# Varying a minibinder against an RCC1 domain-containing protein

The binder covers a stretch of strands and loops near the start of the target chain, where small and hydrophobic side chains lie among several arginines and a tryptophan. The target is an RCC1 domain-containing protein from Actinomycetes, and the sequence here may be just one domain of it.

Target sequence: MLASSSVLAAGRRHSVARRWGGTVLAAGNTAAAECRVEGWEDVVAVAAGNVHTATNTGRSHTVGLRSDGTVLATGWNGDGQCDVAGWRGITAVAAGWRRTLGLLASGRVLGPV

Starting minibinder, 91 residues: MKKKLPARIIKVVADEANGKATINVDLGNGKIATRTLTKKEYEKFFKKFIRAARKEAKDGDPKAGLVPLNVKDKDGKEIDVLVDAFSFSDD

In silico complex, binder last:
Amino acid sequence: MLASSSVLAAGRRHSVARRWGGTVLAAGNTAAAECRVEGWEDVVAVAAGNVHTATNTGRSHTVGLRSDGTVLATGWNGDGQCDVAGWRGITAVAAGWRRTLGLLASGRVLGPV
Amino acid sequence: MKKKLPARIIKVVADEANGKATINVDLGNGKIATRTLTKKEYEKFFKKFIRAARKEAKDGDPKAGLVPLNVKDKDGKEIDVLVDAFSFSDD
């Protein structure tokens, strides 16, 4: 129940929201597969990575935090921002341009790259 | 209908045990306002929010992505805002 946890998030070109019950829907741009959230279950928080319209060509991604502290991600992965499969014990997630962050209960922050 | 202020959703926090979801918005200078929704109200807002995102993506019209929401500021004053289905921009 951290300040950065959210069940609804938006990047500049897509939006993602967790339904009651832990499934997820997304809408908007699909060029990087950033809206491929079918099959996501037990999601308690979501985040969306931004795309600047002037400088980005489909570099968006979507992140979901599961109730068991694992993380799901889909979308642009050219910088490793979706390489979250090994993350454990995560209490909050955030996404920004080209990166994904995960907060551990200790206060440490994980990030691929 | 009152004038609607632009606002950005910061986060939406779910309270599963009590069936509530709280939308937190930034009114433009870090001042926070909130709206607490029941489960049923959240599902209705959620559908509007996703539909707005889909329409803005399809049409390219930024006004299509605006969703009305009534929120309360720190003093309990109700404010009608428009939130953007895109641009939670903290780049």

Every structure and binding effect described here is a computational prediction, with no experimental measurement behind it. Each candidate is built from and compared with the parent sequence, meaning the best design up to that point.

## 1. Y42L

Tyr42, in the binder's first helix, rests against target Val7 and Trp20 and hydrogen bonds to the backbone of target Arg18. With leucine in its place, predicted affinity decreases, and the mutation is dropped.

The candidate cannot be placed reliably on the target. Leucine is shorter and has neither a ring nor a hydroxyl, so it probably gives up both packing and hydrogen bonding.

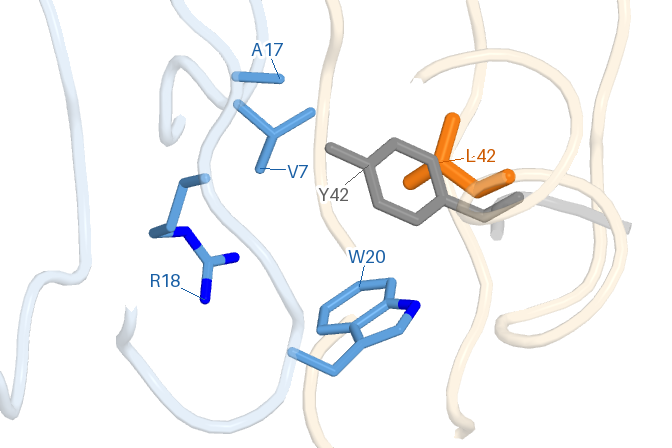
Y42L near target Val7, Ala17, Arg18 and Trp20, with the old side chain in gray, the new one in orange and target residues in blue. In every panel, a dashed line is a polar contact in that particular model; the text goes by what most predictions agree on, which may be fewer bonds.

## 2. I9L/F49R/F86D

Binder Ile9, in the first strand, grazes target Leu8, while Phe49 in the helix meets target Leu8 and Ser15. The binder's loop residue Phe86 lies against target Arg12, Arg13, His14, Ser15 and Gly28. This candidate is expected to be a weaker binder and is set aside.

No dependable binding geometry emerges. Replacing interface rings with charged groups is a plausible cause, since charges are costly to shield from water, but the individual effects cannot be separated.

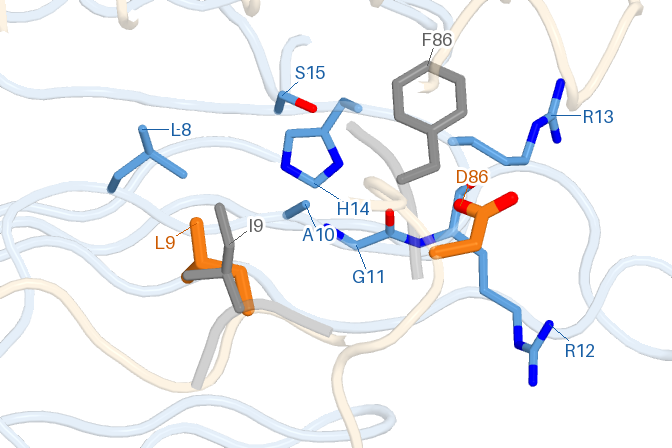
F86D and I9L, overlaid on the parent's pose, with target Leu8 and Ala10 through Ser15.

## 3. E16L

From a binder loop, Glu16 forms a salt bridge with target Arg18 and both touches and hydrogen bonds to target Trp20. Leucine here is disfavored by the calculation, so glutamate stays.

The modelled complex is too uncertain to inspect. Leucine could in principle lie against a tryptophan, but it cannot pair with arginine's charge or accept a side-chain hydrogen bond, which likely accounts for the decline.

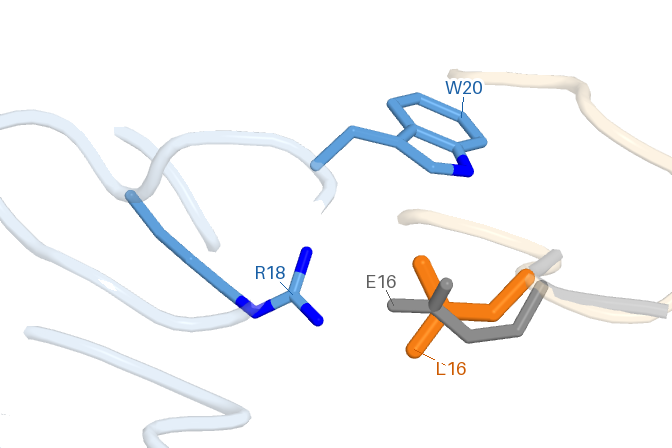
E16L beside target Arg18 and Trp20.

## 4. K39R

Lys39 in the binder helix leans on target Trp20. Changing it to arginine leaves predicted affinity about the same, and the parent sequence stands.

Arginine keeps the tryptophan contact, suggesting that either long, positive side chain can serve. Elsewhere, binder Lys47 comes close to the like charge of target Arg19, with no evident net cost.

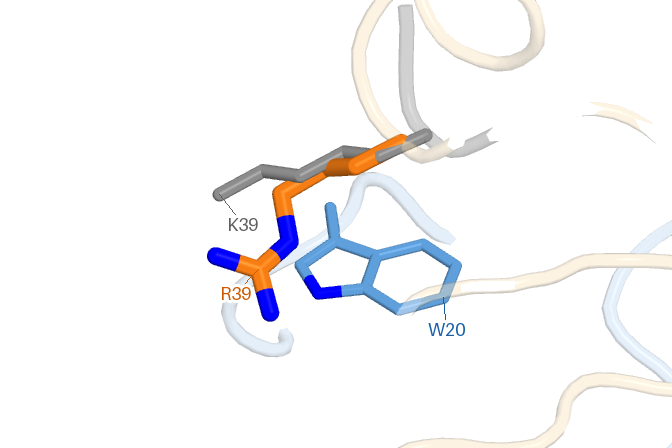
K39R beside target Trp20.

## 5. V12A/F88K/S89K

Val12, in the binder's first strand, uses its backbone to hydrogen bond with target Ser6 and Val7, and it nestles against target Val7 and Leu8. Binder loop residues Phe88 and Ser89 both skim target Asn50, and Ser89 also brushes target Arg12. Predicted affinity increases greatly, and this candidate becomes the parent sequence.

Ala12 keeps the backbone bonds and the contact with target Leu8 but no longer packs against Val7. Binder Ile9, Ile23 and Tyr42 close in on target Leu8, while binder Glu43 loses its hydrogen bond to the target backbone at Trp20. The new lysines only graze target Arg12. These contacts do not readily explain so large a gain, and this candidate alone cannot assign it to any one mutation.

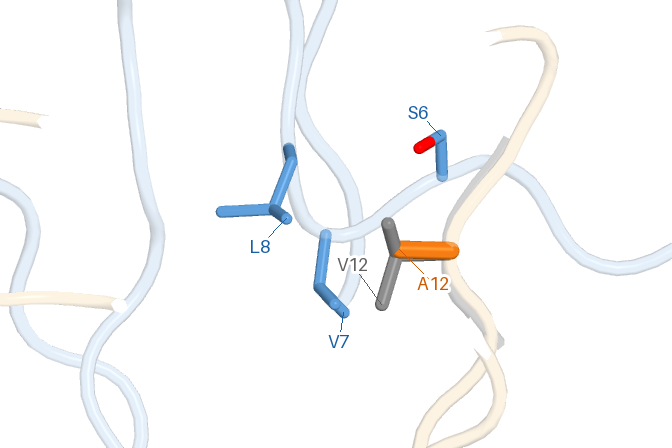
V12A alongside target Ser6, Val7 and Leu8.

## 6. K20A

Lys20, in the binder's second strand, makes only glancing contact with target Trp20. The calculation has no clear preference between it and alanine, so lysine remains.

Alanine is just as peripheral, which probably explains the tie. Binder Ala14 gains packing with target Trp20 and binder Glu16 gains a hydrogen bond to it, without shifting the result.

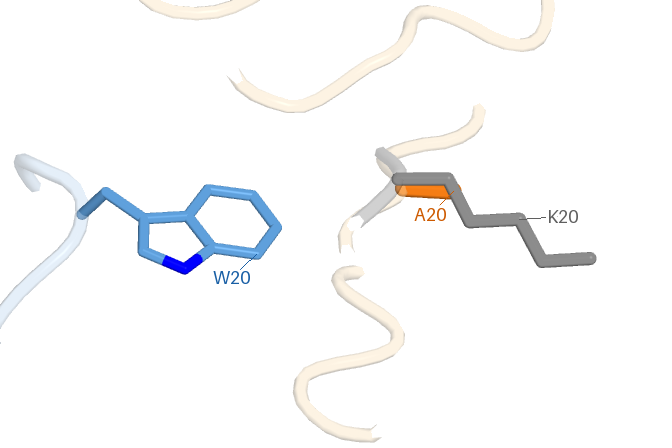
K20A near target Trp20.

## 7. E43P/F49D/A57I

All three positions lie in the binder helix. Glu43 now just brushes target Trp20, Phe49 covers target Leu8, Ala10 and Ser15, and Ala57 sits against target Gly28. The combination is strongly disfavored by the calculation and goes no further.

There is no trustworthy model of the bound state. Proline may disrupt the helix, aspartate would put a charge against a largely nonpolar patch, and isoleucine may crowd the target loop. Any of these could contribute.

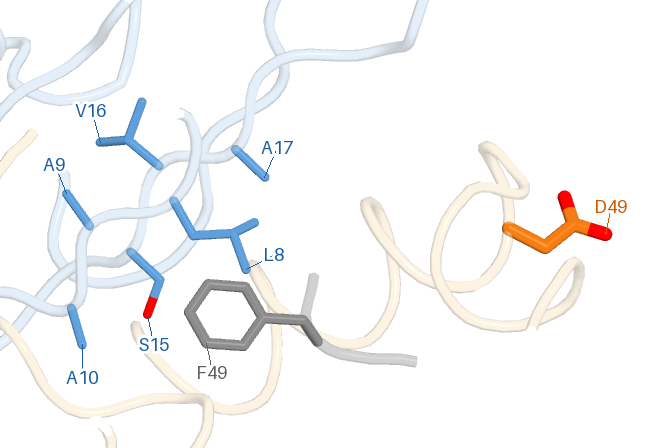
F49D, overlaid on the parent's pose, with target Leu8, Ala9, Ala10, Ser15, Val16 and Ala17.

## 8. A12H/V13K/D84F

Binder Ala12 bonds through its backbone to target Ser6 and Val7 and touches target Leu8. Its neighbor Val13 lightly meets target Val7, and Asp84, in the binder's fifth strand, skims target Ala10. The result is expected to be a much weaker binder, and the parent sequence is retained.

His12 lies against target Ser6, Val7 and Leu8 and hydrogen bonds to the backbone of the latter two, but the original backbone bonds are gone. Binder Lys13 and Phe84 remain marginal. Binder Glu43 gains polar contacts with target Arg19 and Trp20, while some packing at target Ala10 and Ala27 is lost. Disturbed strand pairing is a reasonable suspect, though histidine is not tested alone.

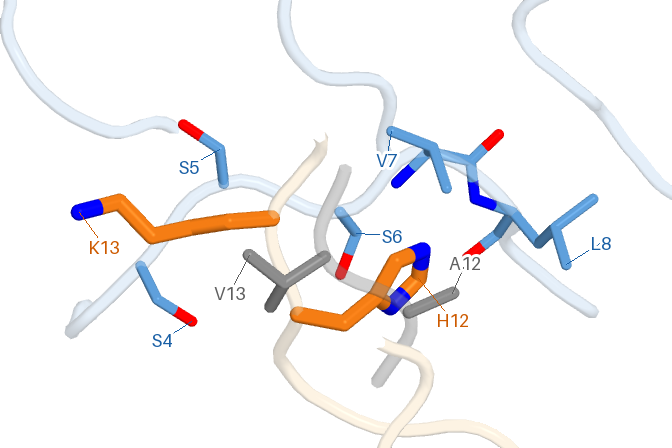
A12H and V13K alongside target Ser4 through Leu8.

## 9. A85S

Ala85, in a binder loop, hydrogen bonds through its backbone to target Ser15. Predicted affinity is essentially unchanged with serine, which is not adopted.

The same bond persists. Because it comes from the main chain, it is presumably indifferent to a small added hydroxyl.

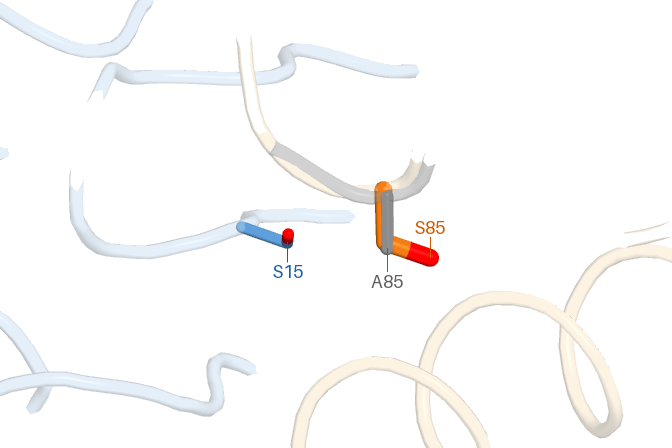
A85S beside target Ser15.

## 10. S87V

In the same binder loop, Ser87 makes a backbone-to-backbone hydrogen bond with target Gly11. The valine candidate comes out level with the parent sequence in the calculation, so serine stays.

Valine preserves the bond and adds packing against target Ala10, Gly11 and Arg12. However, binder Phe49 loses contact with target Ala10, as does binder Phe86 with target Gly28. The gains and losses may cancel.

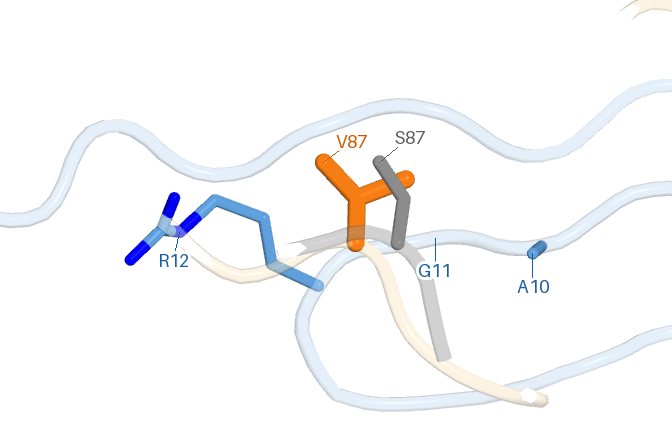
S87V with target Ala10, Gly11 and Arg12.

## 11. F86P

Binder Phe86 spans the target from Arg12 through Ser15 and also reaches target Gly28. With proline there, predicted affinity decreases sharply, and the mutation is discarded.

Proline touches target Ala10 and makes backbone hydrogen bonds with target Ser15, but the ring's broad coverage disappears. Binder Ala85 loses its own bond to that serine, and binder Phe49 and Ala53 lose packing with target Ala10 and Ala27, respectively. This single mutation shows that the position matters to the prediction, probably through both the lost aromatic surface and proline's constraint on the loop.

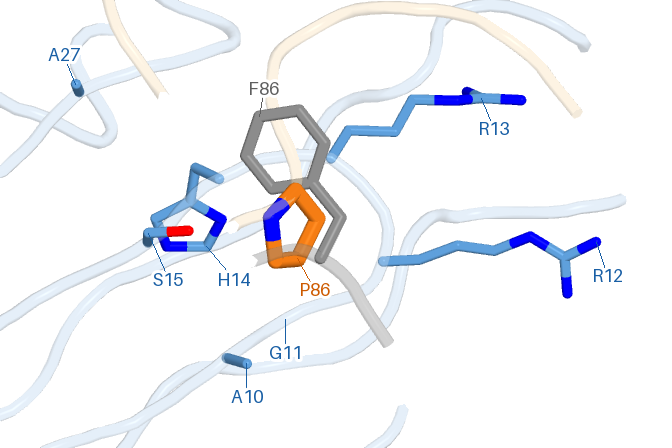
F86P with target Ala10 through Ser15 and Ala27.

## 12. E43I

In the parent sequence, the binder's helical Glu43 has only a passing contact with target Trp20. Isoleucine is neither favored nor disfavored by the calculation, and glutamate is kept.

Isoleucine also hardly reaches the tryptophan, and binder Phe49 slips off target Ala10. The polar contacts of Glu43 come and go between models, which fits the idea that they contribute little.

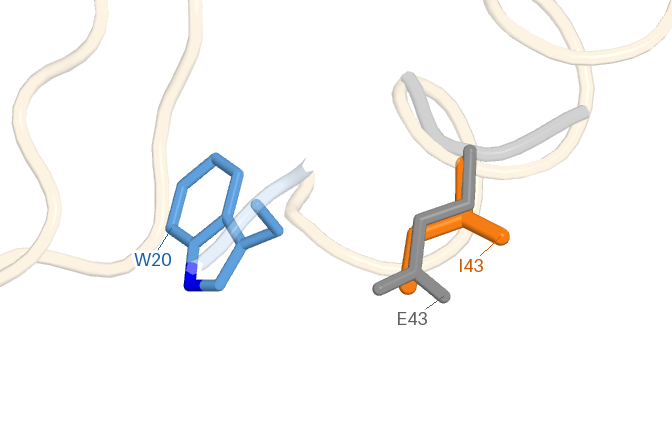
E43I near target Trp20.

## 13. A12V

Binder Ala12, with its backbone bonds to target Ser6 and Val7 and its contact with target Leu8, returns to the starting valine. This candidate is expected to be a stronger binder and takes over as the parent sequence.

Valine retains those interactions and restores packing against target Val7. Binder Lys11 and Glu43 gain hydrogen bonds to target Ser4 and the Trp20 backbone, respectively, although some packing at target Leu8 and Ala17 is lost. Valine's branched shape suits strands, and it likely fills more space than alanine while preserving the pairing absent with histidine.

Only F88K/S89K now separates the parent sequence from the start, so the predicted gain in candidate 5 appears to belong to that pair.

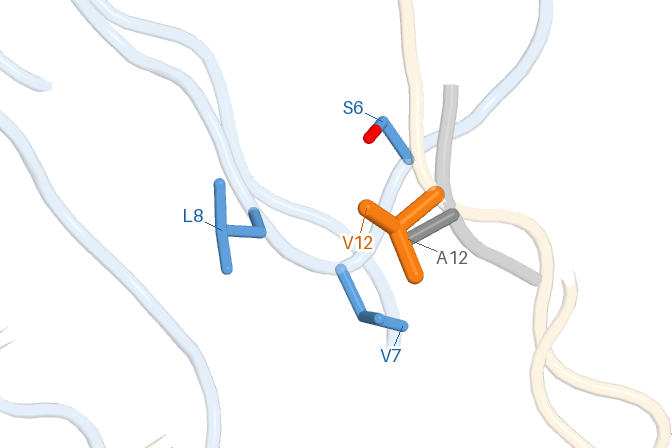
A12V alongside target Ser6, Val7 and Leu8.

## 14. A53L/R54K/D91E

In the binder helix, Ala53 grazes target Ala27 and Arg54 rests against it. Asp91, at the binder's C-terminus, skims target His52. Predicted affinity decreases, and none of the mutations is carried forward.

Leu53 reaches target Ser15 and Ala27, Lys54 still meets target Ala27, and Glu91 has no lasting target contact. Packing grows at target Gly11 and Trp20, but binder Phe45 and Phe49 lose contact with target Leu8 and Ala10, respectively, and the bond to target Ser4 disappears. The larger leucine may nudge the helix out of position, although its effect is not isolated.

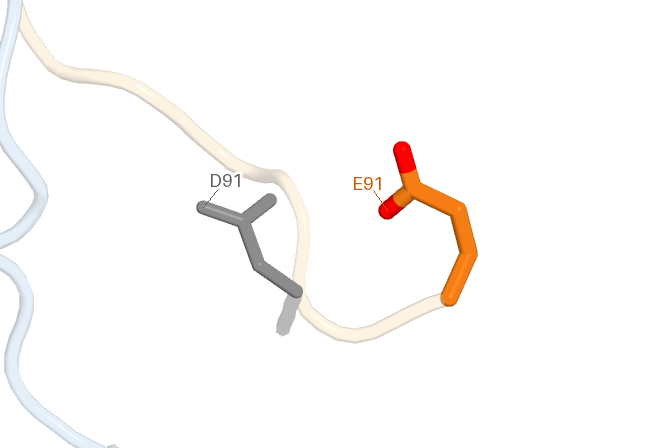
D91E, with the parent binder overlaid on the candidate's pose and no target residue near enough to draw.

## 15. F46L

Phe46 projects from the binder helix onto target Ala17, Arg18, Arg19 and Leu25. Leucine is favored by the calculation, and F46L joins the parent sequence.

Leu46 keeps all of these contacts except the one with target Arg18. Binder Ala14 now meets target Trp20, binder Ile50 reaches target Ser15, and binder Tyr42 hydrogen bonds to the target backbone at Val7. Meanwhile, binder Lys11 and Phe86 lose their contacts with target Ser4 and Ser15, respectively. A smaller side chain that is still hydrophobic may let the helix settle more comfortably onto the target strands.

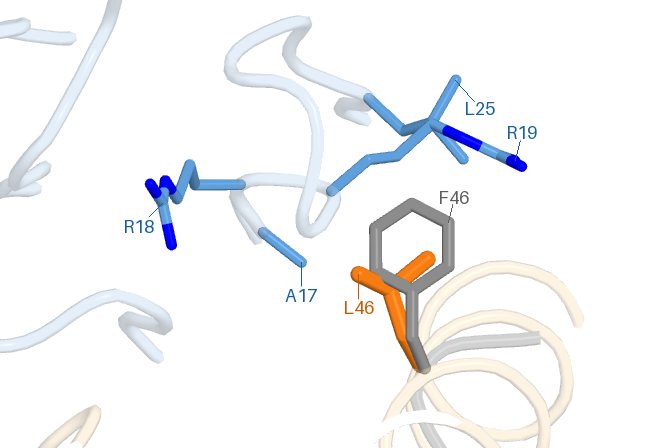
F46L with target Ala17, Arg18, Arg19 and Leu25.

## 16. R51K

Arg51 sits in the binder helix with no persistent target contact. Lysine makes no appreciable difference to predicted affinity, so arginine stays.

Lysine also stays clear of the target, and a tie is unsurprising when the charge is conserved. Binder Arg54 loses its contact with target Ala27 without an apparent penalty.

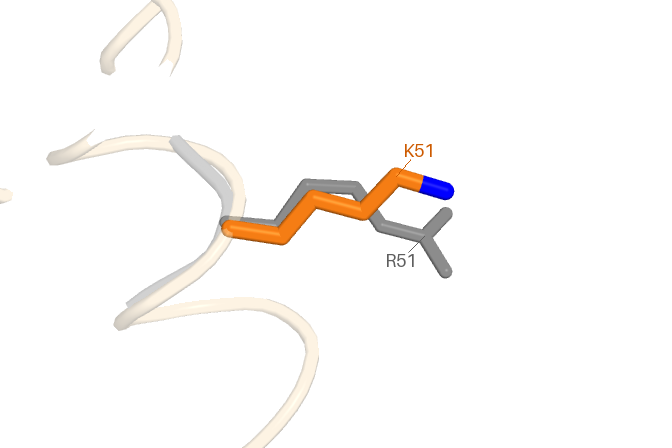
R51K, with no target residue near enough to draw.

## What this target wants from a binder

The best design overall is candidate 15, which carries F46L/F88K/S89K and is expected to be a much stronger binder than the starting design.

Final sequence: MKKKLPARIIKVVADEANGKATINVDLGNGKIATRTLTKKEYEKFLKKFIRAARKEAKDGDPKAGLVPLNVKDKDGKEIDVLVDAFSKKDD

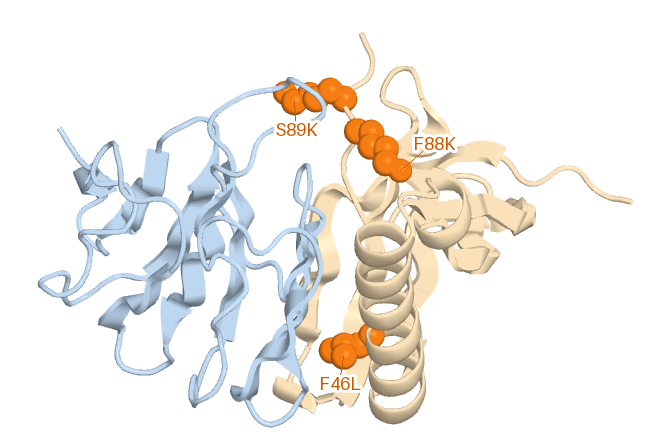
The final complex, with the target in pale blue, the binder in pale orange and the side chains changed by F46L/F88K/S89K as orange spheres.

The final interface is predicted with confidence and draws mainly on a binder strand, helix and loop. In the strand, the predictions favor valine at position 12, which combines backbone pairing with packing against target Val7 and Leu8. Around target Arg18 and Trp20, they favor side chains capable of polar interactions: binder Glu16 for its charge and Tyr42 for its ring and hydroxyl. Leucine is disfavored at both.

Along the helix, binder Phe45, Leu46, Phe49 and Ile50 present a hydrophobic face to the target strands, with leucine preferred over phenylalanine at 46. In the loop, the predictions favor keeping the broad ring of binder Phe86, flanked by backbone hydrogen bonds from positions 85 and 87. They also favor lysines at 88 and 89 as a pair, for reasons the contacts leave unclear.

Binder positions 20, 39, 51, 85 and 87 tolerate the substitutions tried, and 43 accepts isoleucine. The predictions argue against proline at 86. With less certainty, because these mutations come in combinations, they also argue against charges at 49 or 86, proline within the helix, and bulkier side chains at 12 or 53.